# Minibinder substitutions against MutS

The target is the DNA mismatch repair protein MutS from Acidobacteriota, possibly a single domain of it.

Target sequence: MTENNENAEVNEFEPIEIEITDTIDLHAFAPQDVKALVKIYLEEAYKKGFKMVRIIHGKGIGVQREIVKKILRETTFVKSFRTADELTGGGSGATIVYFDSDS

Starting binder: SEEEEQEAKAKKLLRMISELESEEDAERIRQFLRENPSKKFKKAARKAFKKHGAGLVQLAQKDPQLFTELMSFLRQ

Co-folded model of the target and the binder:
Amino acid sequence: MTENNENAEVNEFEPIEIEITDTIDLHAFAPQDVKALVKIYLEEAYKKGFKMVRIIHGKGIGVQREIVKKILRETTFVKSFRTADELTGGGSGATIVYFDSDS
Amino acid sequence: SEEEEQEAKAKKLLRMISELESEEDAERIRQFLRENPSKKFKKAARKAFKKHGAGLVQLAQKDPQLFTELMSFLRQ
């Protein structure tokens, strides 16, 4: 067991599991932070193996929604996305994202 | 080495974020940032967050204001 340990030399800095979920809420963030956060979230969620995630951007301004959509269109491992409404449980303030399984 | 020391500090920041549960924890993180204003540390932290992006996501979910403060700190 100690040989699993290549982490042993720096092990204490990596043992913390960093939990993310299949949903992220962006409503509190300014547009520039939304851009950075969405890019990071998509990469991390894809690496974690989620097939589908929900991005909550809120209803009020619509600017965040359009920023999110632009990033999704530019992200190669995103297969498709839809603006959610009441039917998807996020209301009009959320976007549902499906990741590309062939990548 | 100097690079290794800055990387260790950046990993400590990541750990502090992963353990964030209270306002007291958030204030400890703010103090850590104030104690490490150097561009060398900021560079190491940016590199660490690129490698471990889930930490930024987790912070944004746990404490949006602190996330905004961290991003501003890293941009300086």

All structures and changes in binding described here are computed predictions, not measurements.

## Helices 4 and 5 of the binder

Taken on its own, F67->H appears to strongly disfavor predicted binding relative to the reference (the best design so far, here the starting binder). In helix 5, F67 rests against target F29, D33 and L37. With histidine, the binder has no reliably modeled position on the target. A polar ring may be a poor partner for this largely hydrophobic patch.

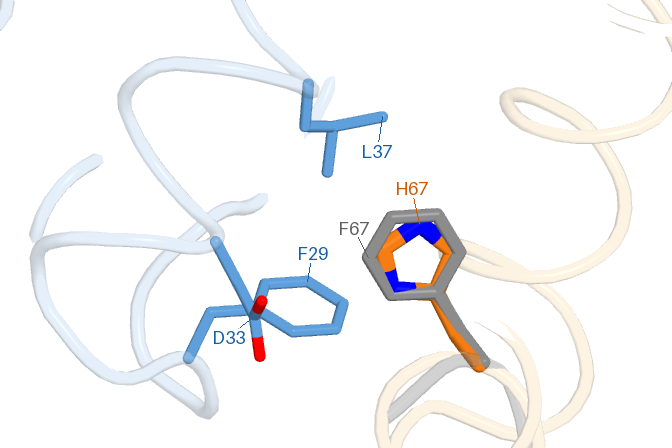
F67->H overlaid on the reference pose near target F29, D33 and L37, with the old side chain gray, the new one orange and target residues blue. These views use one predicted model apiece and draw its polar contacts as dashes; the description keeps to bonds found in a majority of the models.

The modeling suggests that K51->E with A60->G greatly loosens binding. K51, in helix 3, has no lasting target contact, while A60, in helix 4, lies against target F29 and L37. The variant's placement is uncertain. Losing the alanine methyl is a plausible cause, but the charge reversal may also contribute.

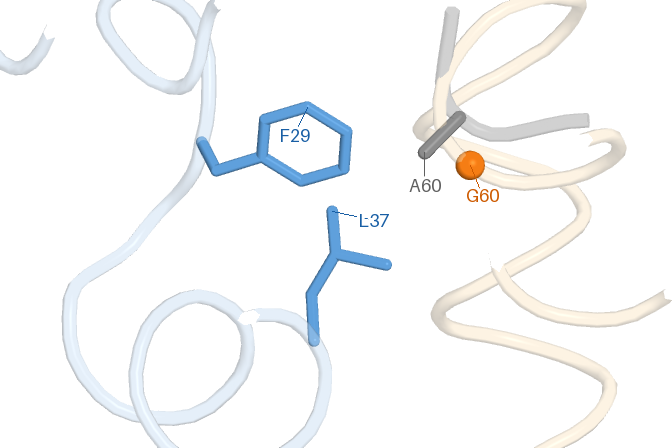
A60->G beside target F29 and L37.

The binder bearing A8->E and A54->M is predicted to stick less well than the reference. Position 8, in helix 1, makes no persistent contact either way. In helix 4, A54 touches target I18 and E44, and methionine trades I18 for I20. Binder M71 and R75 gain contacts with target D33 and Q32, respectively, so the loss has no clear source.

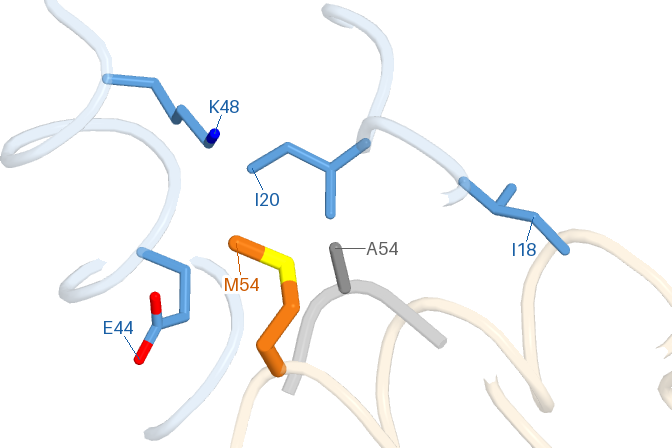
A54->M among target I18, I20, E44 and K48.

After A54->K, the binder is expected to lose affinity. Lysine also shifts from target I18 to I20, and touches E44 without forming a salt bridge. Binder Q58 gains a hydrogen bond to the target's I18 backbone and M71 reaches target D33, but a long, charged side chain seems ill suited to position 54.

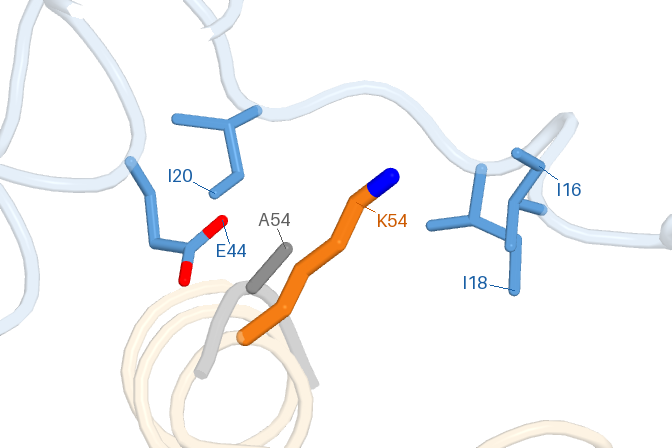
A54->K among target I16, I18, I20 and E44.

If R75->L is tested, it is predicted to come out behind the reference. R75, in helix 5, leans on target Q32 and forms a salt bridge with D33. Leucine, shorter and uncharged, keeps neither interaction, which probably explains the loss. The starting binder remains the reference.

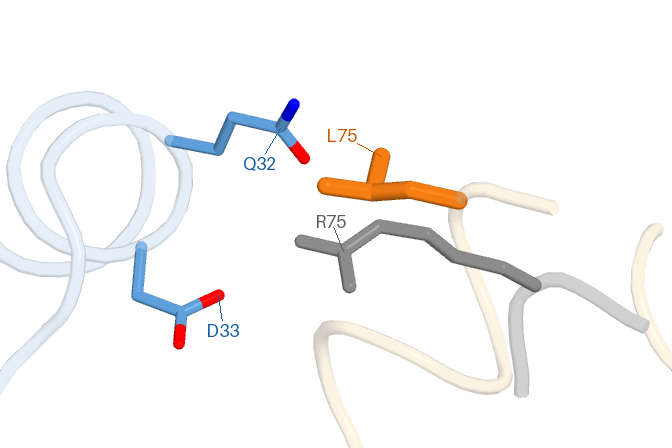
R75->L near target Q32 and D33.

## Helix 4 and the loop before it

Adding H52->Y and G55->Y should make modeled binding tighter, and this variant becomes the reference. H52, in the loop, has no stable contact, and G55, in helix 4, only grazes target I18. Both tyrosines settle against target P15, and Y55 also covers I18 and hydrogen-bonds to the I16 backbone. Binder L14 now reaches target P15, and L56 reaches target I40. Aromatic rings pack well against proline, which may underlie the gain, though the credit belongs to the pair.

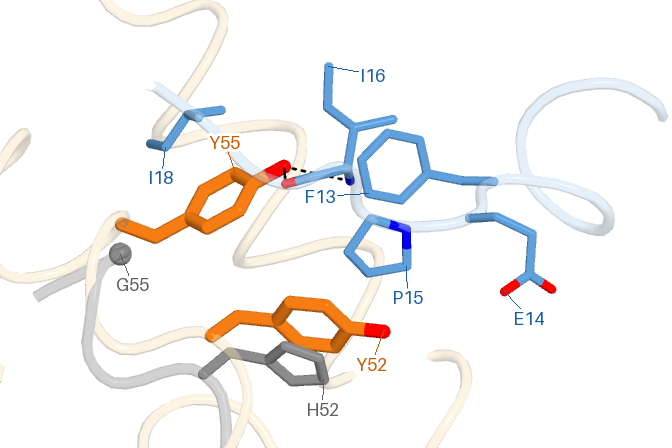
G55->Y and H52->Y along target F13, E14, P15, I16 and I18.

By itself, A60->G appears to strongly disfavor computed binding. Alanine's contacts with target F29 and L37 dwindle to a brush with F29. Glycine removes a packing methyl and tends to destabilize helices, and either effect could matter. This substitution may also have been enough to cause the earlier loss alongside K51->E.

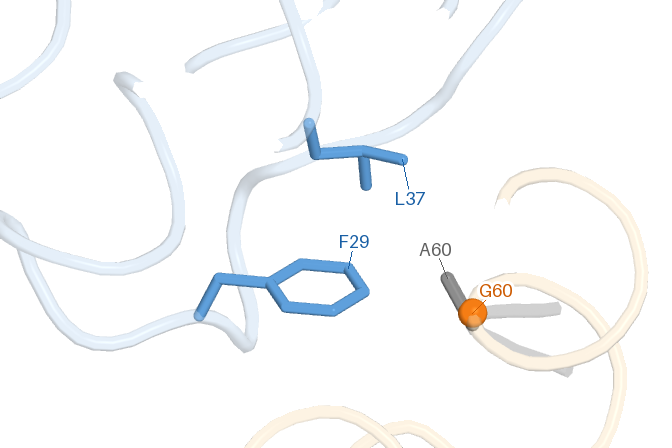
A60->G next to target F29 and L37.

The modeled complex suggests that A54->Y loosens binding considerably. Tyrosine still touches target I18 and E44, but binder L14 and Y55 both lose target P15. The bulky ring probably disturbs the seating of neighboring residues.

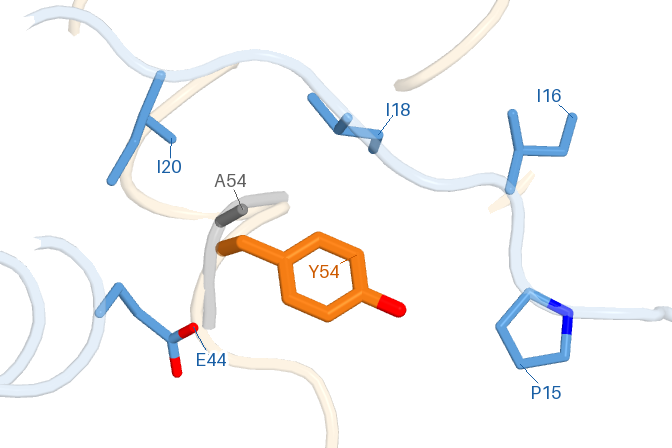
A54->Y among target P15, I16, I18, I20 and E44.

The binder bearing Y52->V is expected to hold the target less well than the reference. Valine gives up target P15 and merely skims F13 and E44. Binder L14 also leaves P15, and Y55 loses its hydrogen bond to the target's I16 backbone. The ring at 52 therefore seems to support the surrounding contacts as well as its own.

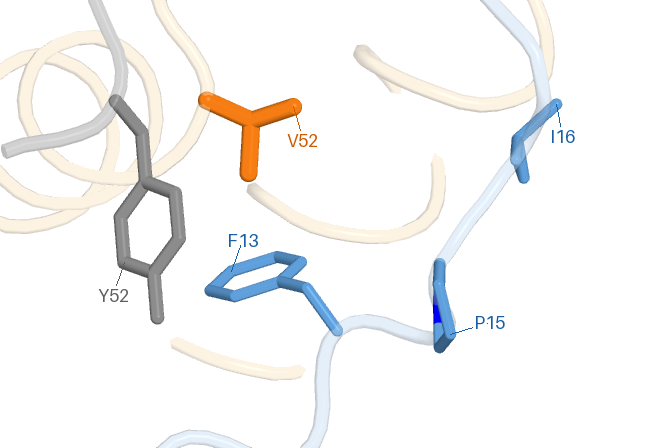
Y52->V near target F13, P15 and I16.

After A54->Q, the model shows a loss in affinity. Glutamine meets the same target residues as alanine, I18 and E44, so the contacts do not explain the result.

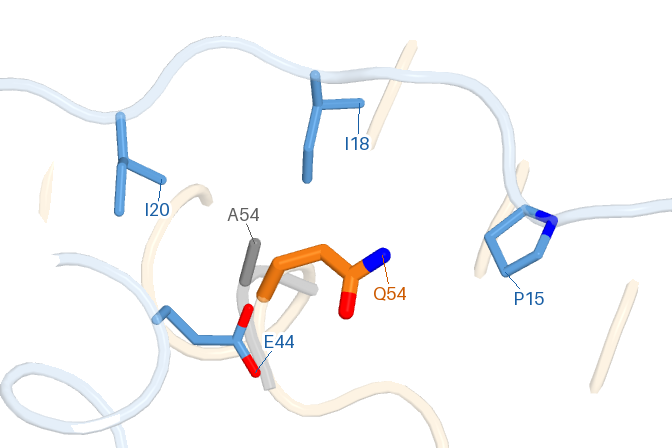
A54->Q among target P15, I18, I20 and E44.

## Helix 1 and positions in helices 4 and 5

If R15->E and A54->R are tested together, the prediction puts them behind the reference. R15, in helix 1, lies against target F13, which glutamate hardly reaches. R54 keeps target I18 and E44, with no salt bridge. Binder L14 and Y52 lose target P15, and L56 loses target I40. Either substitution could be responsible.

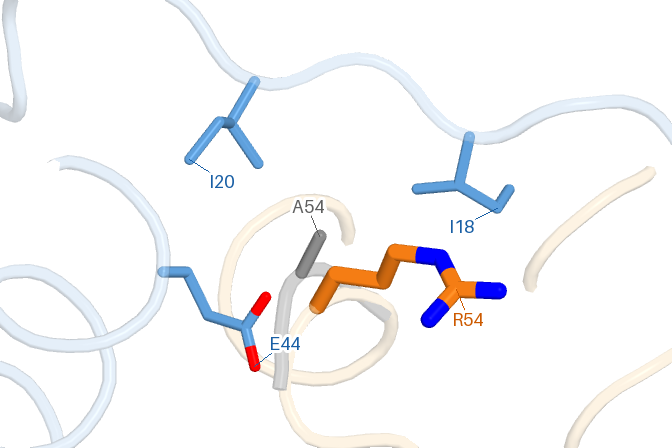
A54->R near target I18, I20 and E44.

Adding S18->Y should strengthen predicted binding, and it is carried into the reference. The serine, in helix 1, makes no regular contact, whereas tyrosine reaches target I16 and I18. Its ring likely covers hydrophobic surface that lies beyond serine's reach.

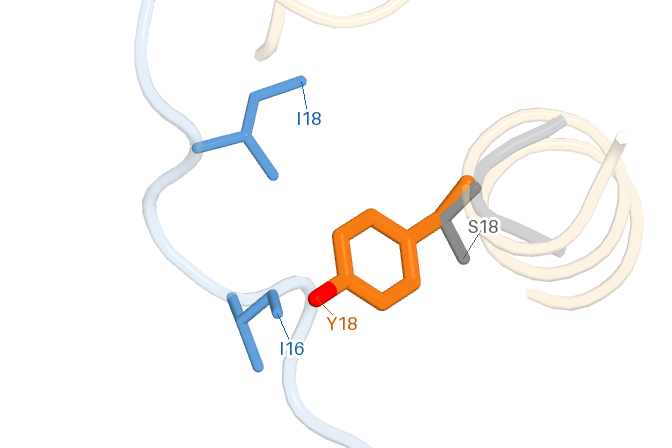
Binder S18->Y beside target I16 and I18.

Taken alone, A8->R appears binding-neutral in the model, and the reference stays. Alanine grazes target F13, and arginine grazes E12 instead. Despite their opposite charges, R8 and target E12 form no salt bridge, and the position seems peripheral.

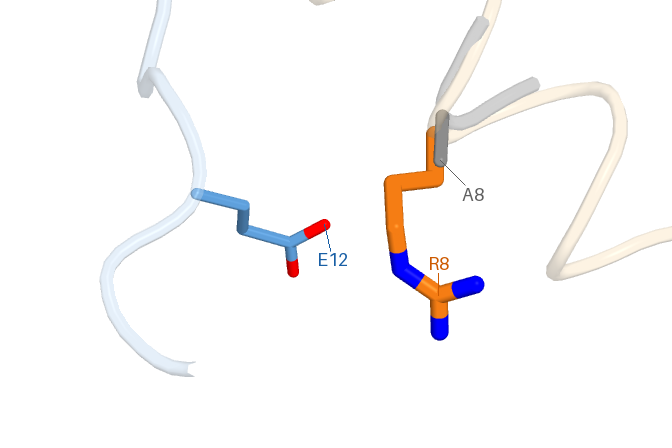
A8->R near target E12.

The modeled complex suggests that A54->Y with Q58->N sharply weakens binding. Y54 retains target I18 and E44. In helix 4, N58 keeps glutamine's contact with target I18 and adds a hydrogen bond to the E19 backbone. Binder Q61 gains contact with target I20 and hydrogen bonds to T21. However, binder K11 loses target P15, L56 loses target I40, and the G53 backbone loses its hydrogen bond to target E44. Y54 is the likelier cause, given its earlier result, while the effect of N58 is unresolved.

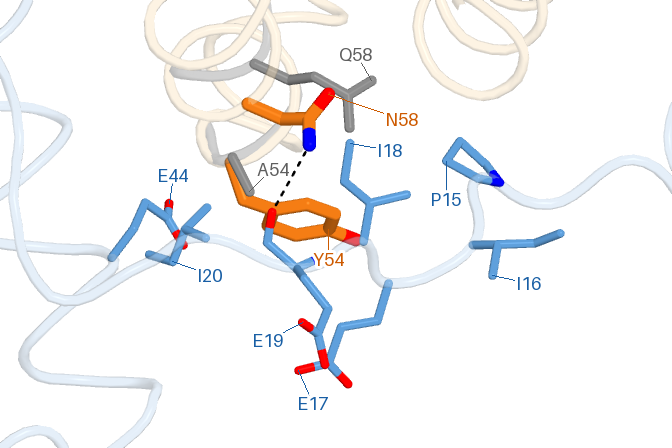
A54->Y and Q58->N along target P15 through I20 and E44.

The binder bearing Y18->N and F67->I is predicted to grip the target less firmly than the reference. Asparagine loses target I16 and scarcely meets I18, while isoleucine keeps target F29 but loses L37. Binder M71 picks up L37, but A60, P64 and T68 lose their respective contacts with target F29, A28 and D33. Removing the Y18 ring probably costs something, though the two effects cannot be separated.

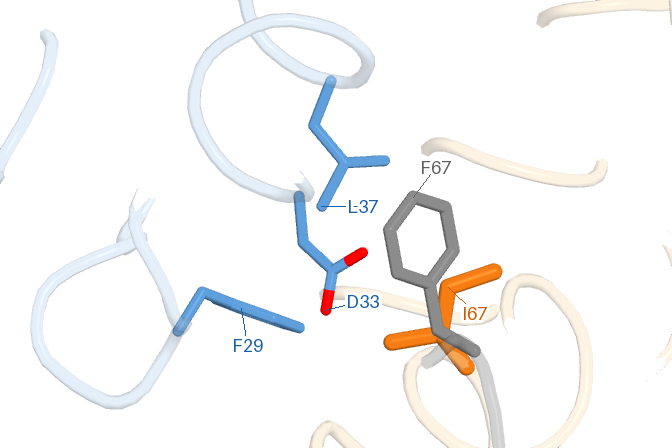
F67->I beside target F29, D33 and L37.

After K11->F, computed affinity is about equal to that of the reference, which is retained. At this helix 1 position, both side chains lie against target F13 and P15. Lysine's hydrocarbon stem may already supply the packing that a ring offers.

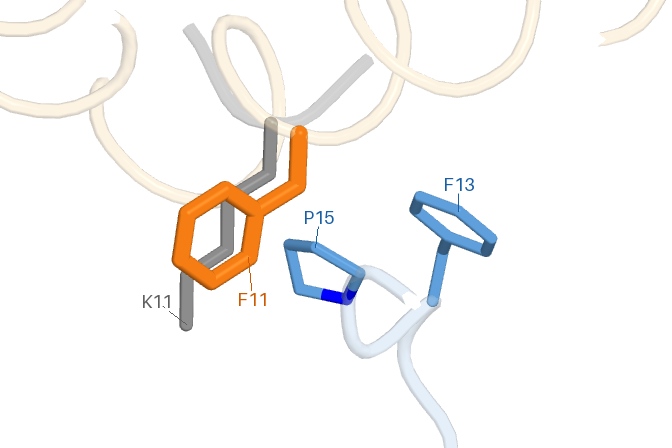
K11->F beside target F13 and P15.

If F67->A is tested, it is predicted to finish ahead of the reference, which it therefore replaces. Alanine keeps target F29 and gives up L37. Binder Q58 gains a hydrogen bond to the target's E19 backbone, and Q61 bonds to both the backbone and side chain of target T21. Meanwhile, binder G53, L56 and A60 lose their respective contacts with target E44, I40 and F29. A small nonpolar residue may let the binder settle differently, although similar hydrogen bonds appeared in the A54->Y, Q58->N variant and cannot alone explain the gain.

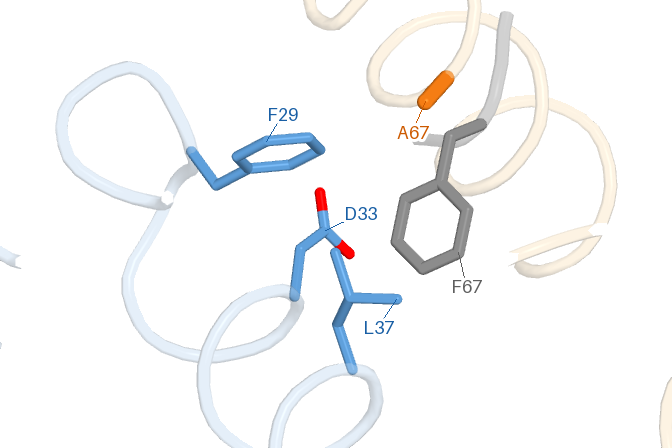
F67->A beside target F29, D33 and L37.

Adding A54->S should make modeled binding weaker, so alanine stays. Serine keeps target E44 but loses I18. Since this small polar residue falls short, as the larger replacements do, the site appears to prefer a side chain that is both small and nonpolar.

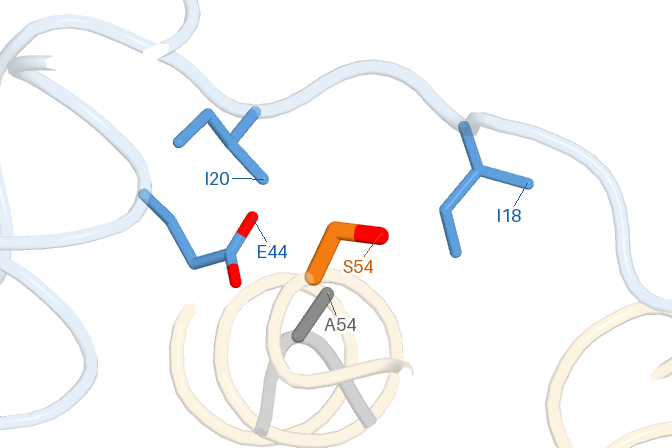
A54->S near target I18, I20 and E44.

## The whole interface

The best design carries S18->Y, H52->Y, G55->Y and F67->A. It is predicted to bind far better than the starting binder, with a confidently modeled interface.

Final binder: SEEEEQEAKAKKLLRMIYELESEEDAERIRQFLRENPSKKFKKAARKAFKKYGAYLVQLAQKDPQLATELMSFLRQ

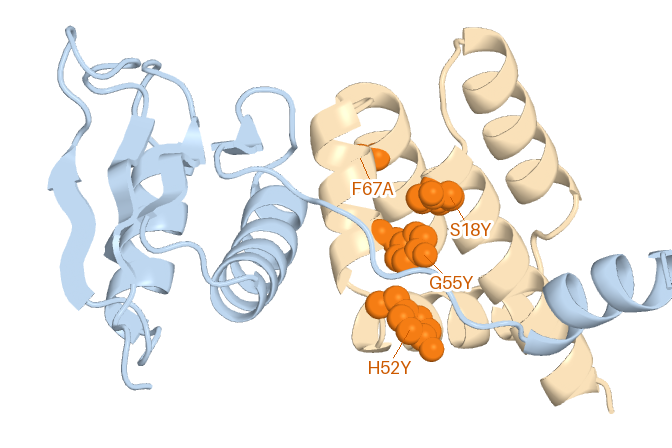
The final complex, with the target pale blue, the binder pale orange and the side chains that differ from the start shown as orange spheres.

The predictions favor aromatic cover for the target loop containing P15, I16 and I18. Binder Y18, Y52 and Y55 provide it, with Y55 also bonding to the target backbone, though its benefit is seen only together with Y52. Nearby, position 11 accepts lysine or phenylalanine, and position 8 accepts alanine or arginine.

Small nonpolar side chains are favored at binder position 54, against target I18 and E44, at 60, against L37, and at 67, against F29. Arginine is favored at 75, where it pairs with target D33. Binder V57 lies against target I20, I40 and Y41, while Q58 and Q61 hydrogen-bond along the target's E19 to T23 stretch, but none of these is varied alone.

The predictions argue against larger or polar residues at 54, glycine at 60, histidine at 67, valine at 52 and leucine at 75. Overall, they favor large rings where open hydrophobic surface is within reach, and alanine where the binder's helices sit close against the target.